Interviewer: The starting design is a 74-residue minibinder: SLSEDESEALADDFLESFAERRADFREEFRAHPEEYGGFSDDPEEQESAFRRAFFVRQDELIEEFLEEQARKNQ

Its target is a GYD domain-containing protein from Rhodospirillaceae: MSKYVFIAKYSIDAIKGMISSPQDRKDAIGKLLSAAGMSMTDCFFSPSSARVVLIAEGPAKARDALVMMIMASGSFDLDSEVIDIVDSDEFIDCMKQAGQLVSAYKAAGQ

Predicted starting complex, target first:
Amino acid sequence: MSKYVFIAKYSIDAIKGMISSPQDRKDAIGKLLSAAGMSMTDCFFSPSSARVVLIAEGPAKARDALVMMIMASGSFDLDSEVIDIVDSDEFIDCMKQAGQLVSAYKAAGQ
Amino acid sequence: SLSEDESEALADDFLESFAERRADFREEFRAHPEEYGGFSDDPEEQESAFRRAFFVRQDELIEEFLEEQARKNQ
């Protein structure tokens, strides 16, 4: 299961919908993630920038499909970002693997 | 918590259901525009009104999907 930060900007139509029918957006997003087979770690909102900051977990394929569907529905602008994250132990493993690739590249170039 | 295969299968089911329900709501919007603020003859304003109304409706559709999933597991 991948872990990621999702930073999304609400469309103007979504903002108008929120104002016309105020709902708990954290609860709604949590249910949306659950319906798509994912889980929420945390969720914060920036009213000044019309953004949500979401930390969540789930398969990358399911996440990508959900993001594309939501953007196509008109809820978010295309300025949305997804940042894959790893914990410190996994980052150490990434550094070790990168070192191995660097060594292999140099050997092949000689 | 779900396995990766179970999560992907649920996501596929949800995305299919969500697309069908969005299409159904677009038909309802076209049939009853006055209920959803769709009074303008301008196609862009009509589409904007639909997106606003669907944003409000989608919370209910998601809850309905989750309720259906819970019922299937009983």

How does the binder sit?

Designer: Its first helix lies against target Ala35, Gly37, Pro59 and Met69. Its second covers target Gly17 and Leu32 and forms salt bridges with Asp13, Arg25 and Lys31. All structures and outcomes here are predictions, untested by experiment.

Interviewer: Tell me if changing binder leucine 10 to isoleucine, leucine 15 to methionine and leucine 66 to arginine compromises binding. On the target, the first touches Ala35 and Gly37, the second Ala65 and Met69, the third Lys31 and Ala35.

Designer: Yes, predicted binding is compromised. No reliable pose emerges to explain why.

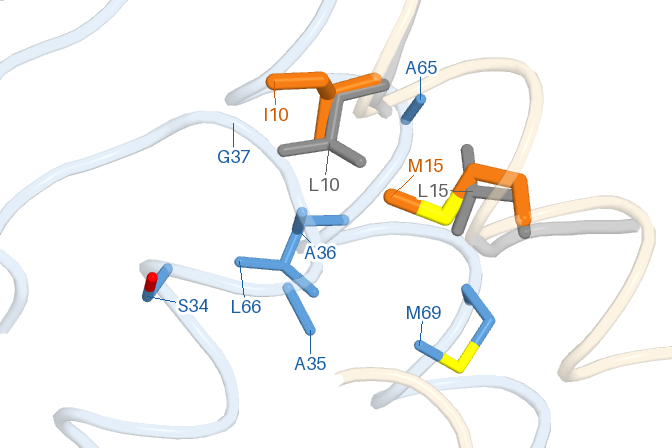
Leucine 10 to isoleucine and leucine 15 to methionine (old gray, new orange), near target Ala35 and Met69 (blue). Each close-up shows one of several predicted models, with close polar atoms joined by dashes; a bond that most other predictions lack is treated as absent in the text.

Interviewer: What would you expect from alanine 11 to glutamine with leucine 15 to phenylalanine? Ala11 rests on target Ala36 and Ala62.

Designer: Probably weaker binding. Phe15 adds target Ala36 and Leu66, but Gln11 only grazes the surface and binder Leu10 loses target Ala35. The extra bulk may hold the helix away.

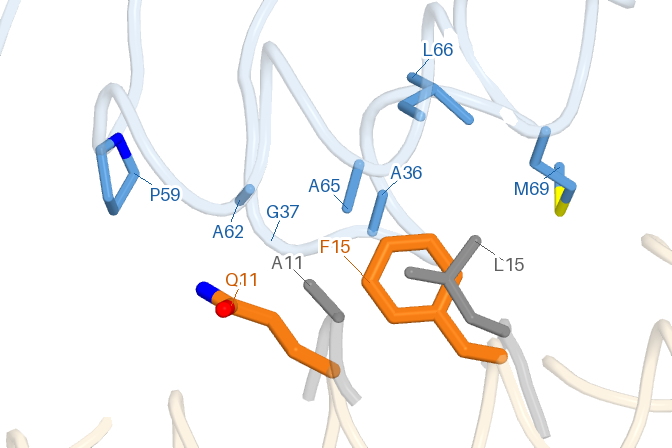
Alanine 11 to glutamine and leucine 15 to phenylalanine, near target Ala36, Ala62 and Met69.

Interviewer: Does arginine 22 to isoleucine with glutamate 63 to methionine improve affinity? Arg22 hydrogen-bonds to target Ser73's backbone; Glu63 pairs with target Lys31.

Designer: No, predicted affinity is far poorer, with no dependable pose. Losing both polar interactions may be responsible.

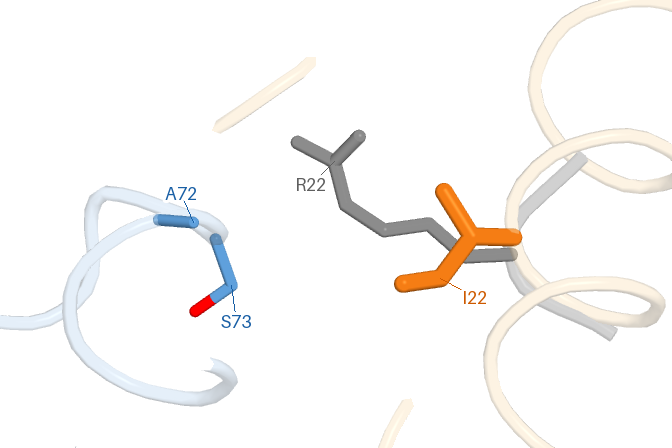
Arginine 22 to isoleucine, near target Ala72 and Ser73.

Interviewer: How does leucine 2 to lysine, glutamate 8 to aspartate and arginine 22 to leucine compare with the incumbent? Leu2, in a loop, brushes target Met1; Glu8 meets target Pro59.

Designer: It falls short in predicted affinity. Lys2 and Leu22 make no lasting contact, and Asp8, perhaps too short for target Pro59, only skims Lys61.

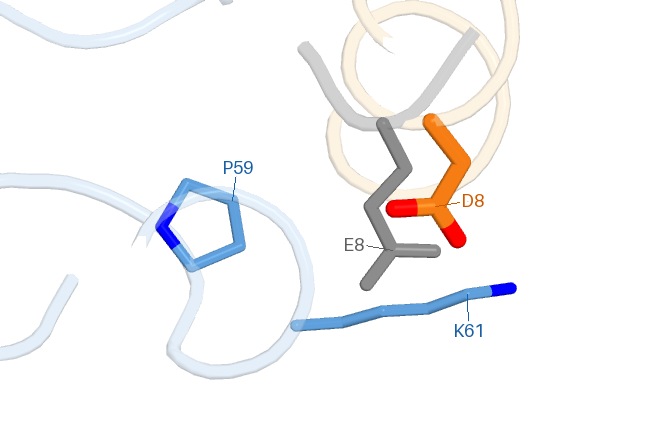
Glutamate 8 to aspartate, near target Pro59 and Lys61.

Interviewer: Characterise serine 7 to tyrosine, arginine 52 to leucine and aspartate 59 to threonine. The originals respectively hydrogen-bond to target Gly37, touch Lys16 and pair with Arg25.

Designer: Severely impaired binding is predicted, without a trustworthy pose. Tyrosine may crowd the target loop, and threonine cannot keep the salt bridge.

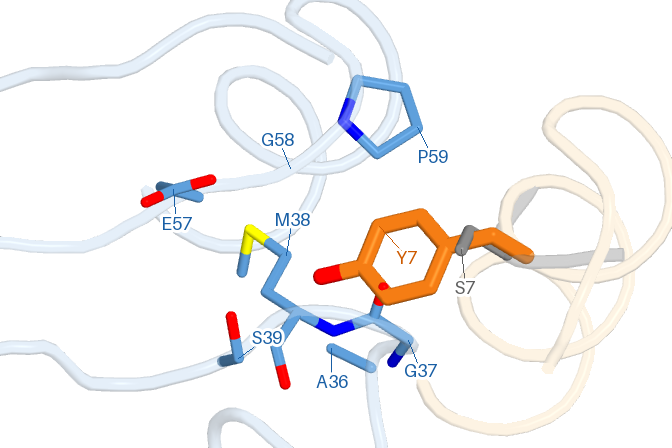
Serine 7 to tyrosine, overlaid on the earlier pose near target Gly37 and Pro59.

Interviewer: With leucine 10 to arginine alone, beside target Ala35 and Gly37, is binding tightened or loosened?

Designer: Tightened, the prediction suggests, so this mutant becomes the incumbent. Arg10 keeps target Gly37 and hydrogen-bonds to Ser34's backbone. Helix ends expose carbonyls, which probably reward a donor here.

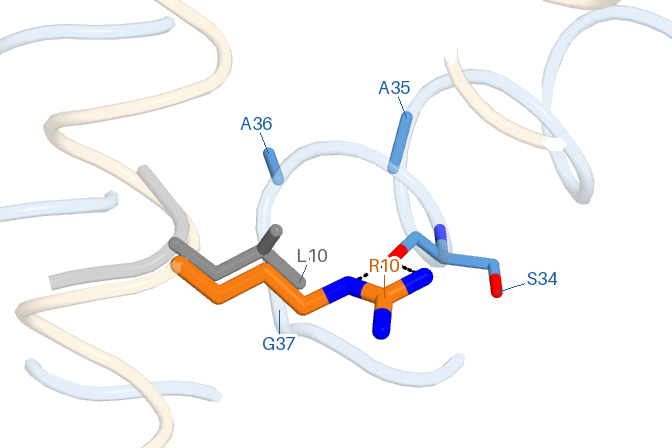
Leucine 10 to arginine, near target Ser34 and Gly37.

Interviewer: Tell me if arginine 10 to glutamine, arginine 52 to alanine and glutamate 60 to glutamine compromise binding. Arg52 meets target Lys16; Glu60 has no regular partner.

Designer: No, predicted binding is about level, and the incumbent stays. Gln10 bonds to the backbones of target Ser34 and Ala35, plausibly standing in for arginine. Ala52 makes scant contact, and Gln60 remains free.

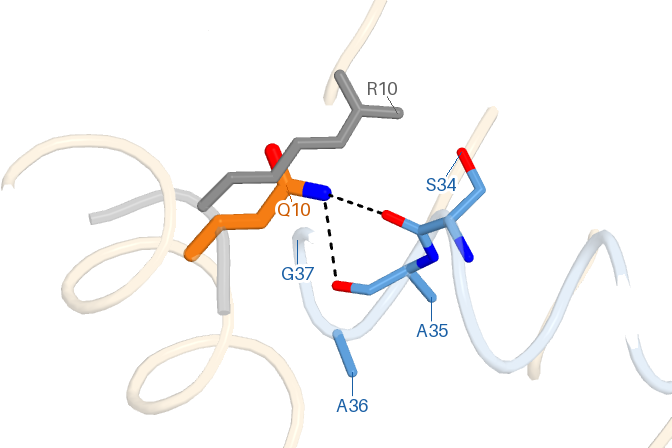
Arginine 10 to glutamine, near target Ser34 and Ala35.

Interviewer: What should glutamate 8 to asparagine, arginine 22 to lysine and glutamate 63 to alanine do? Their present target partners are Pro59, Ser73 and Lys31, respectively.

Designer: Probably weaken binding. Asn8 adds target Lys61, but the lost Ser73 hydrogen bond and Lys31 salt bridge may outweigh that.

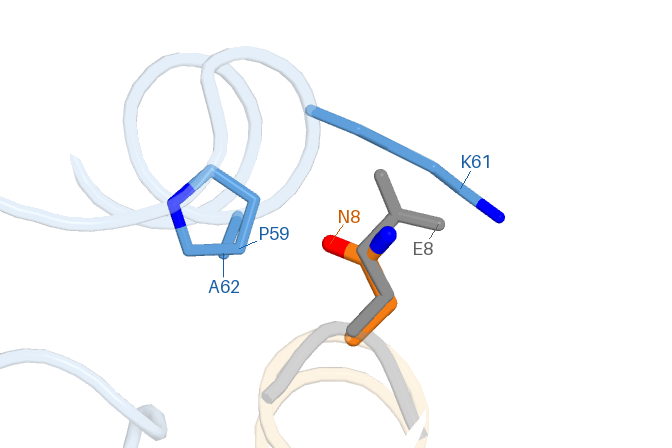
Glutamate 8 to asparagine, near target Pro59 and Lys61.

Interviewer: Does phenylalanine 14 to proline with phenylalanine 65 to arginine improve affinity? Both rings touch target Ala35, and Phe14 also covers target Leu32 and Ala36.

Designer: No, computed affinity is far poorer, and the pose is uncertain. Proline may disrupt the first helix, and both replacements remove hydrophobic cover.

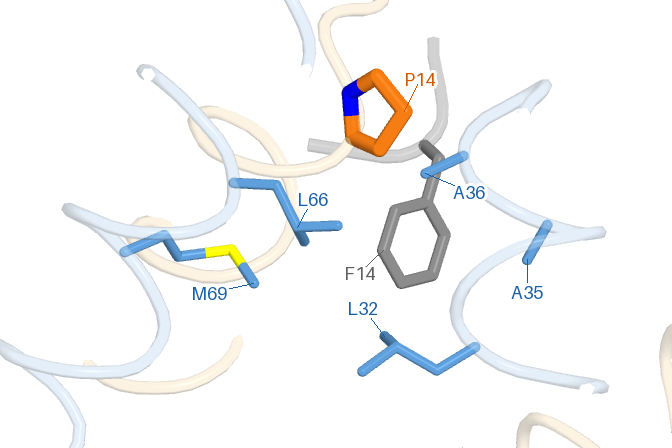
Phenylalanine 14 to proline, overlaid on the earlier pose near target Leu32 and Ala36.

Interviewer: How does arginine 10 to glutamine, leucine 15 to alanine and isoleucine 62 to valine compare? Leu15 touches target Ala65, Leu66 and Met69; Ile62 touches target Lys31 and Leu32.

Designer: It outperforms the incumbent in predicted affinity, and all three carry forward. Gln10 makes both backbone bonds, Val62 keeps isoleucine's partners, and Ala15 hardly reaches target Met69, which binder Phe14 now contacts. Smaller side chains may seat the helices better, though no replacement earns individual credit.

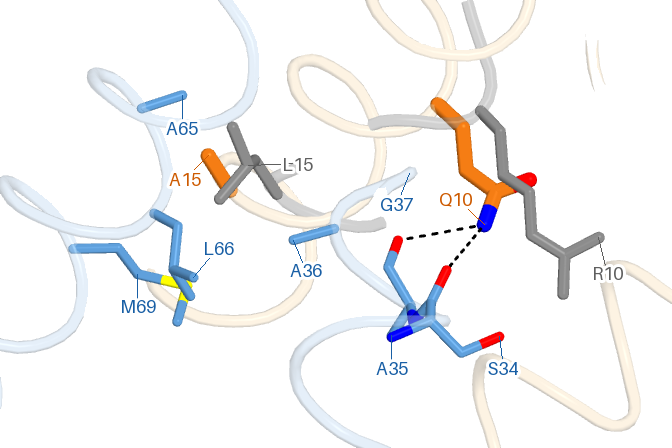
Arginine 10 to glutamine and leucine 15 to alanine, near target Ser34, Ala35 and Met69.

Interviewer: Characterise arginine 52 to alanine alone. Arg52 lies against target Lys16, also positive.

Designer: Essentially unchanged predicted binding, so arginine stays. Ala52 just grazes target Asp13, Lys16 and Gly17. Reduced repulsion may offset lost packing.

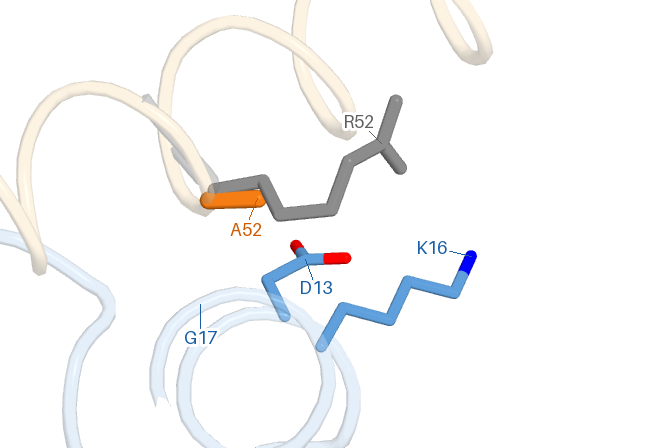
Arginine 52 to alanine, near target Asp13 and Lys16.

Interviewer: Do serine 7 to alanine and glutamine 58 to methionine tighten or loosen binding? Ser7 bonds to target Gly37's backbone; Gln58 brushes target Ser73 and Ser75.

Designer: They tighten it, as modelled, and both are kept. Ala7 nestles against target Gly37 and Pro59 without the bond, Met58 skims target Ser75, and binder Arg22 loses its Ser73 bond. These contacts don't explain the gain.

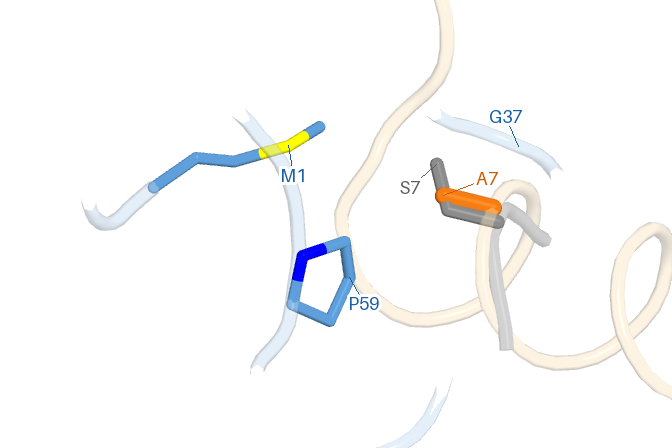
Serine 7 to alanine, near target Gly37 and Pro59.

Interviewer: Tell me if glutamate 8 to glutamine, aspartate 12 to glutamate and valine 62 to leucine compromise binding. Glu8 touches target Pro59 and Lys61, Asp12 grazes that lysine, and Val62 meets target Lys31 and Leu32.

Designer: Yes, predicted binding suffers greatly. Gln8 loses Pro59 and scarcely reaches Lys61, Glu12 lacks a partner, and Leu62 loses Lys31. Poorer packing on both helices may be why.

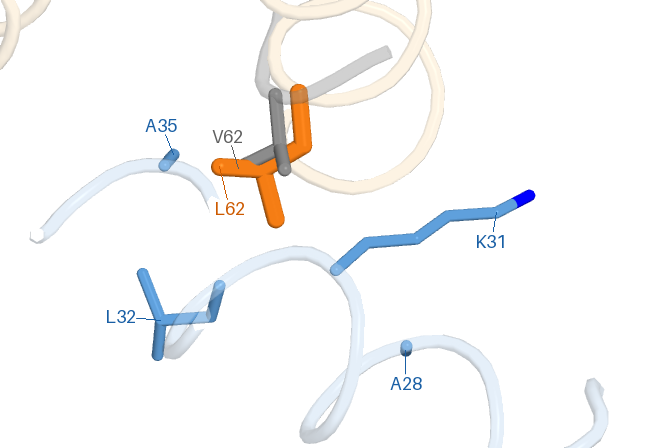
Valine 62 to leucine, near target Lys31 and Leu32.

Interviewer: What do you expect from glutamate 8 to phenylalanine, glutamine 10 to lysine and arginine 52 to lysine? Gln10 holds its two backbone bonds; Arg52 touches target Asp13 and Lys16.

Designer: Probably much weaker binding. Phe8 retains only target Lys61, Lys10 bonds only to target Ser34, and Lys52 loses target Asp13. Removing negative charge near Lys61 may contribute.

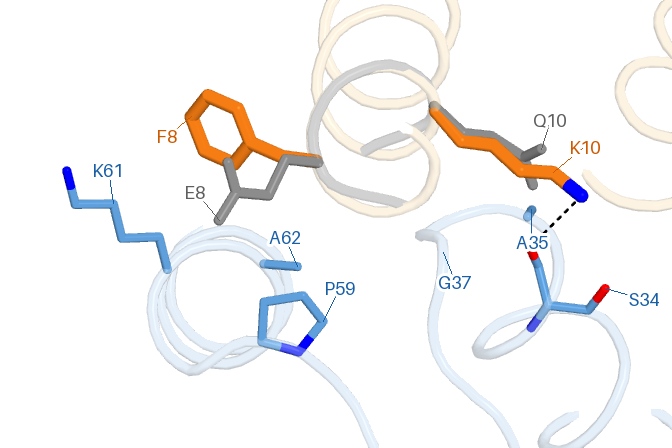
Glutamate 8 to phenylalanine and glutamine 10 to lysine, near target Ser34 and Lys61.

Interviewer: Does arginine 22 to methionine with arginine 52 to alanine improve affinity? Arg22 now only brushes target Ala72 and Ser73.

Designer: No, predicted affinity is about equal, so neither is kept. Met22 leans on target Ser73, Ala15 meets target Met69, and Ala52 makes little contact. Arg22 apparently has little left to lose.

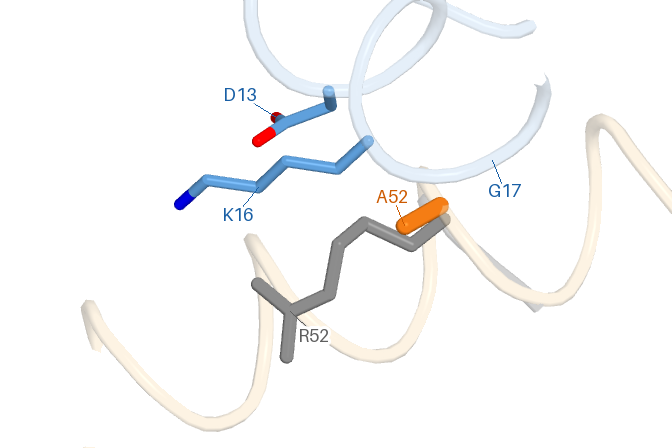
Arginine 52 to alanine, near target Lys16 and Gly17.

Interviewer: How does glutamate 16 to alanine with arginine 52 to alanine compare? Glu16 has no stable target partner.

Designer: It closely matches the incumbent's predicted affinity and isn't adopted. Ala16 stays uninvolved and Ala52 marginal, probably explaining the tie, although Arg22 regains its bond to target Ser73.

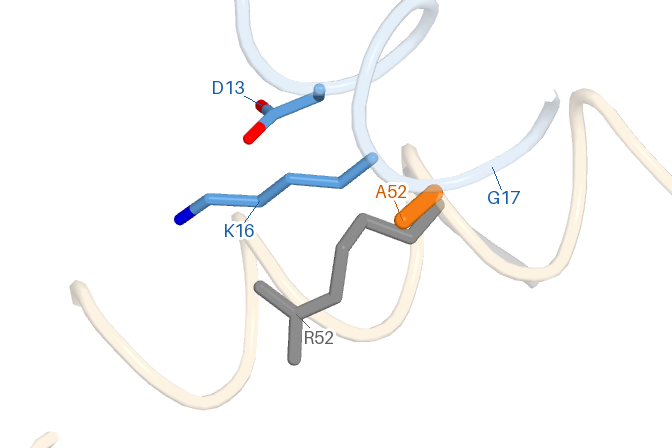
Arginine 52 to alanine, near target Asp13, Lys16 and Gly17.

Interviewer: Which design is best overall?

Designer: The one carrying serine 7 to alanine, leucine 10 to glutamine, leucine 15 to alanine, glutamine 58 to methionine and isoleucine 62 to valine. Its interface is confidently modelled, and its predicted binding far exceeds the starting design's: SLSEDEAEAQADDFAESFAERRADFREEFRAHPEEYGGFSDDPEEQESAFRRAFFVRMDELVEEFLEEQARKNQ

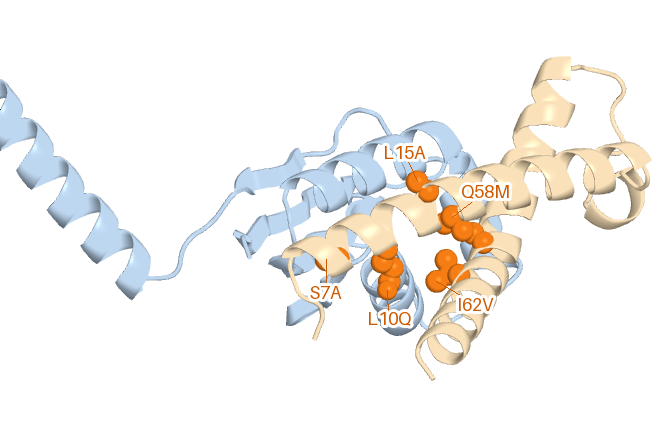
The final complex, with the target pale blue, the binder pale orange and replaced side chains as orange spheres.

Interviewer: What does this target want from a binder?

Designer: The predictions favor a hydrogen-bond donor, glutamine or arginine, at binder position 10, facing the target backbone around Ser34. They favor small residues at 7, 11 and 15, glutamate at 8 and valine at 62, though that evidence comes from combined replacements.

The modelled interface rests on two aromatic rings: Phe14 over target Leu32, Ala35, Ala36 and Met69, and the unvaried Phe55 over target Tyr10, Gly17 and Met18. Around them, binder Arg51, Asp59 and Glu63 pair with target Asp13, Arg25 and Lys31, while binder Arg52 appears dispensable. The predictions argue against bulk at 7 and 11, proline within the first helix, and giving up the salt bridges at 59 and 63.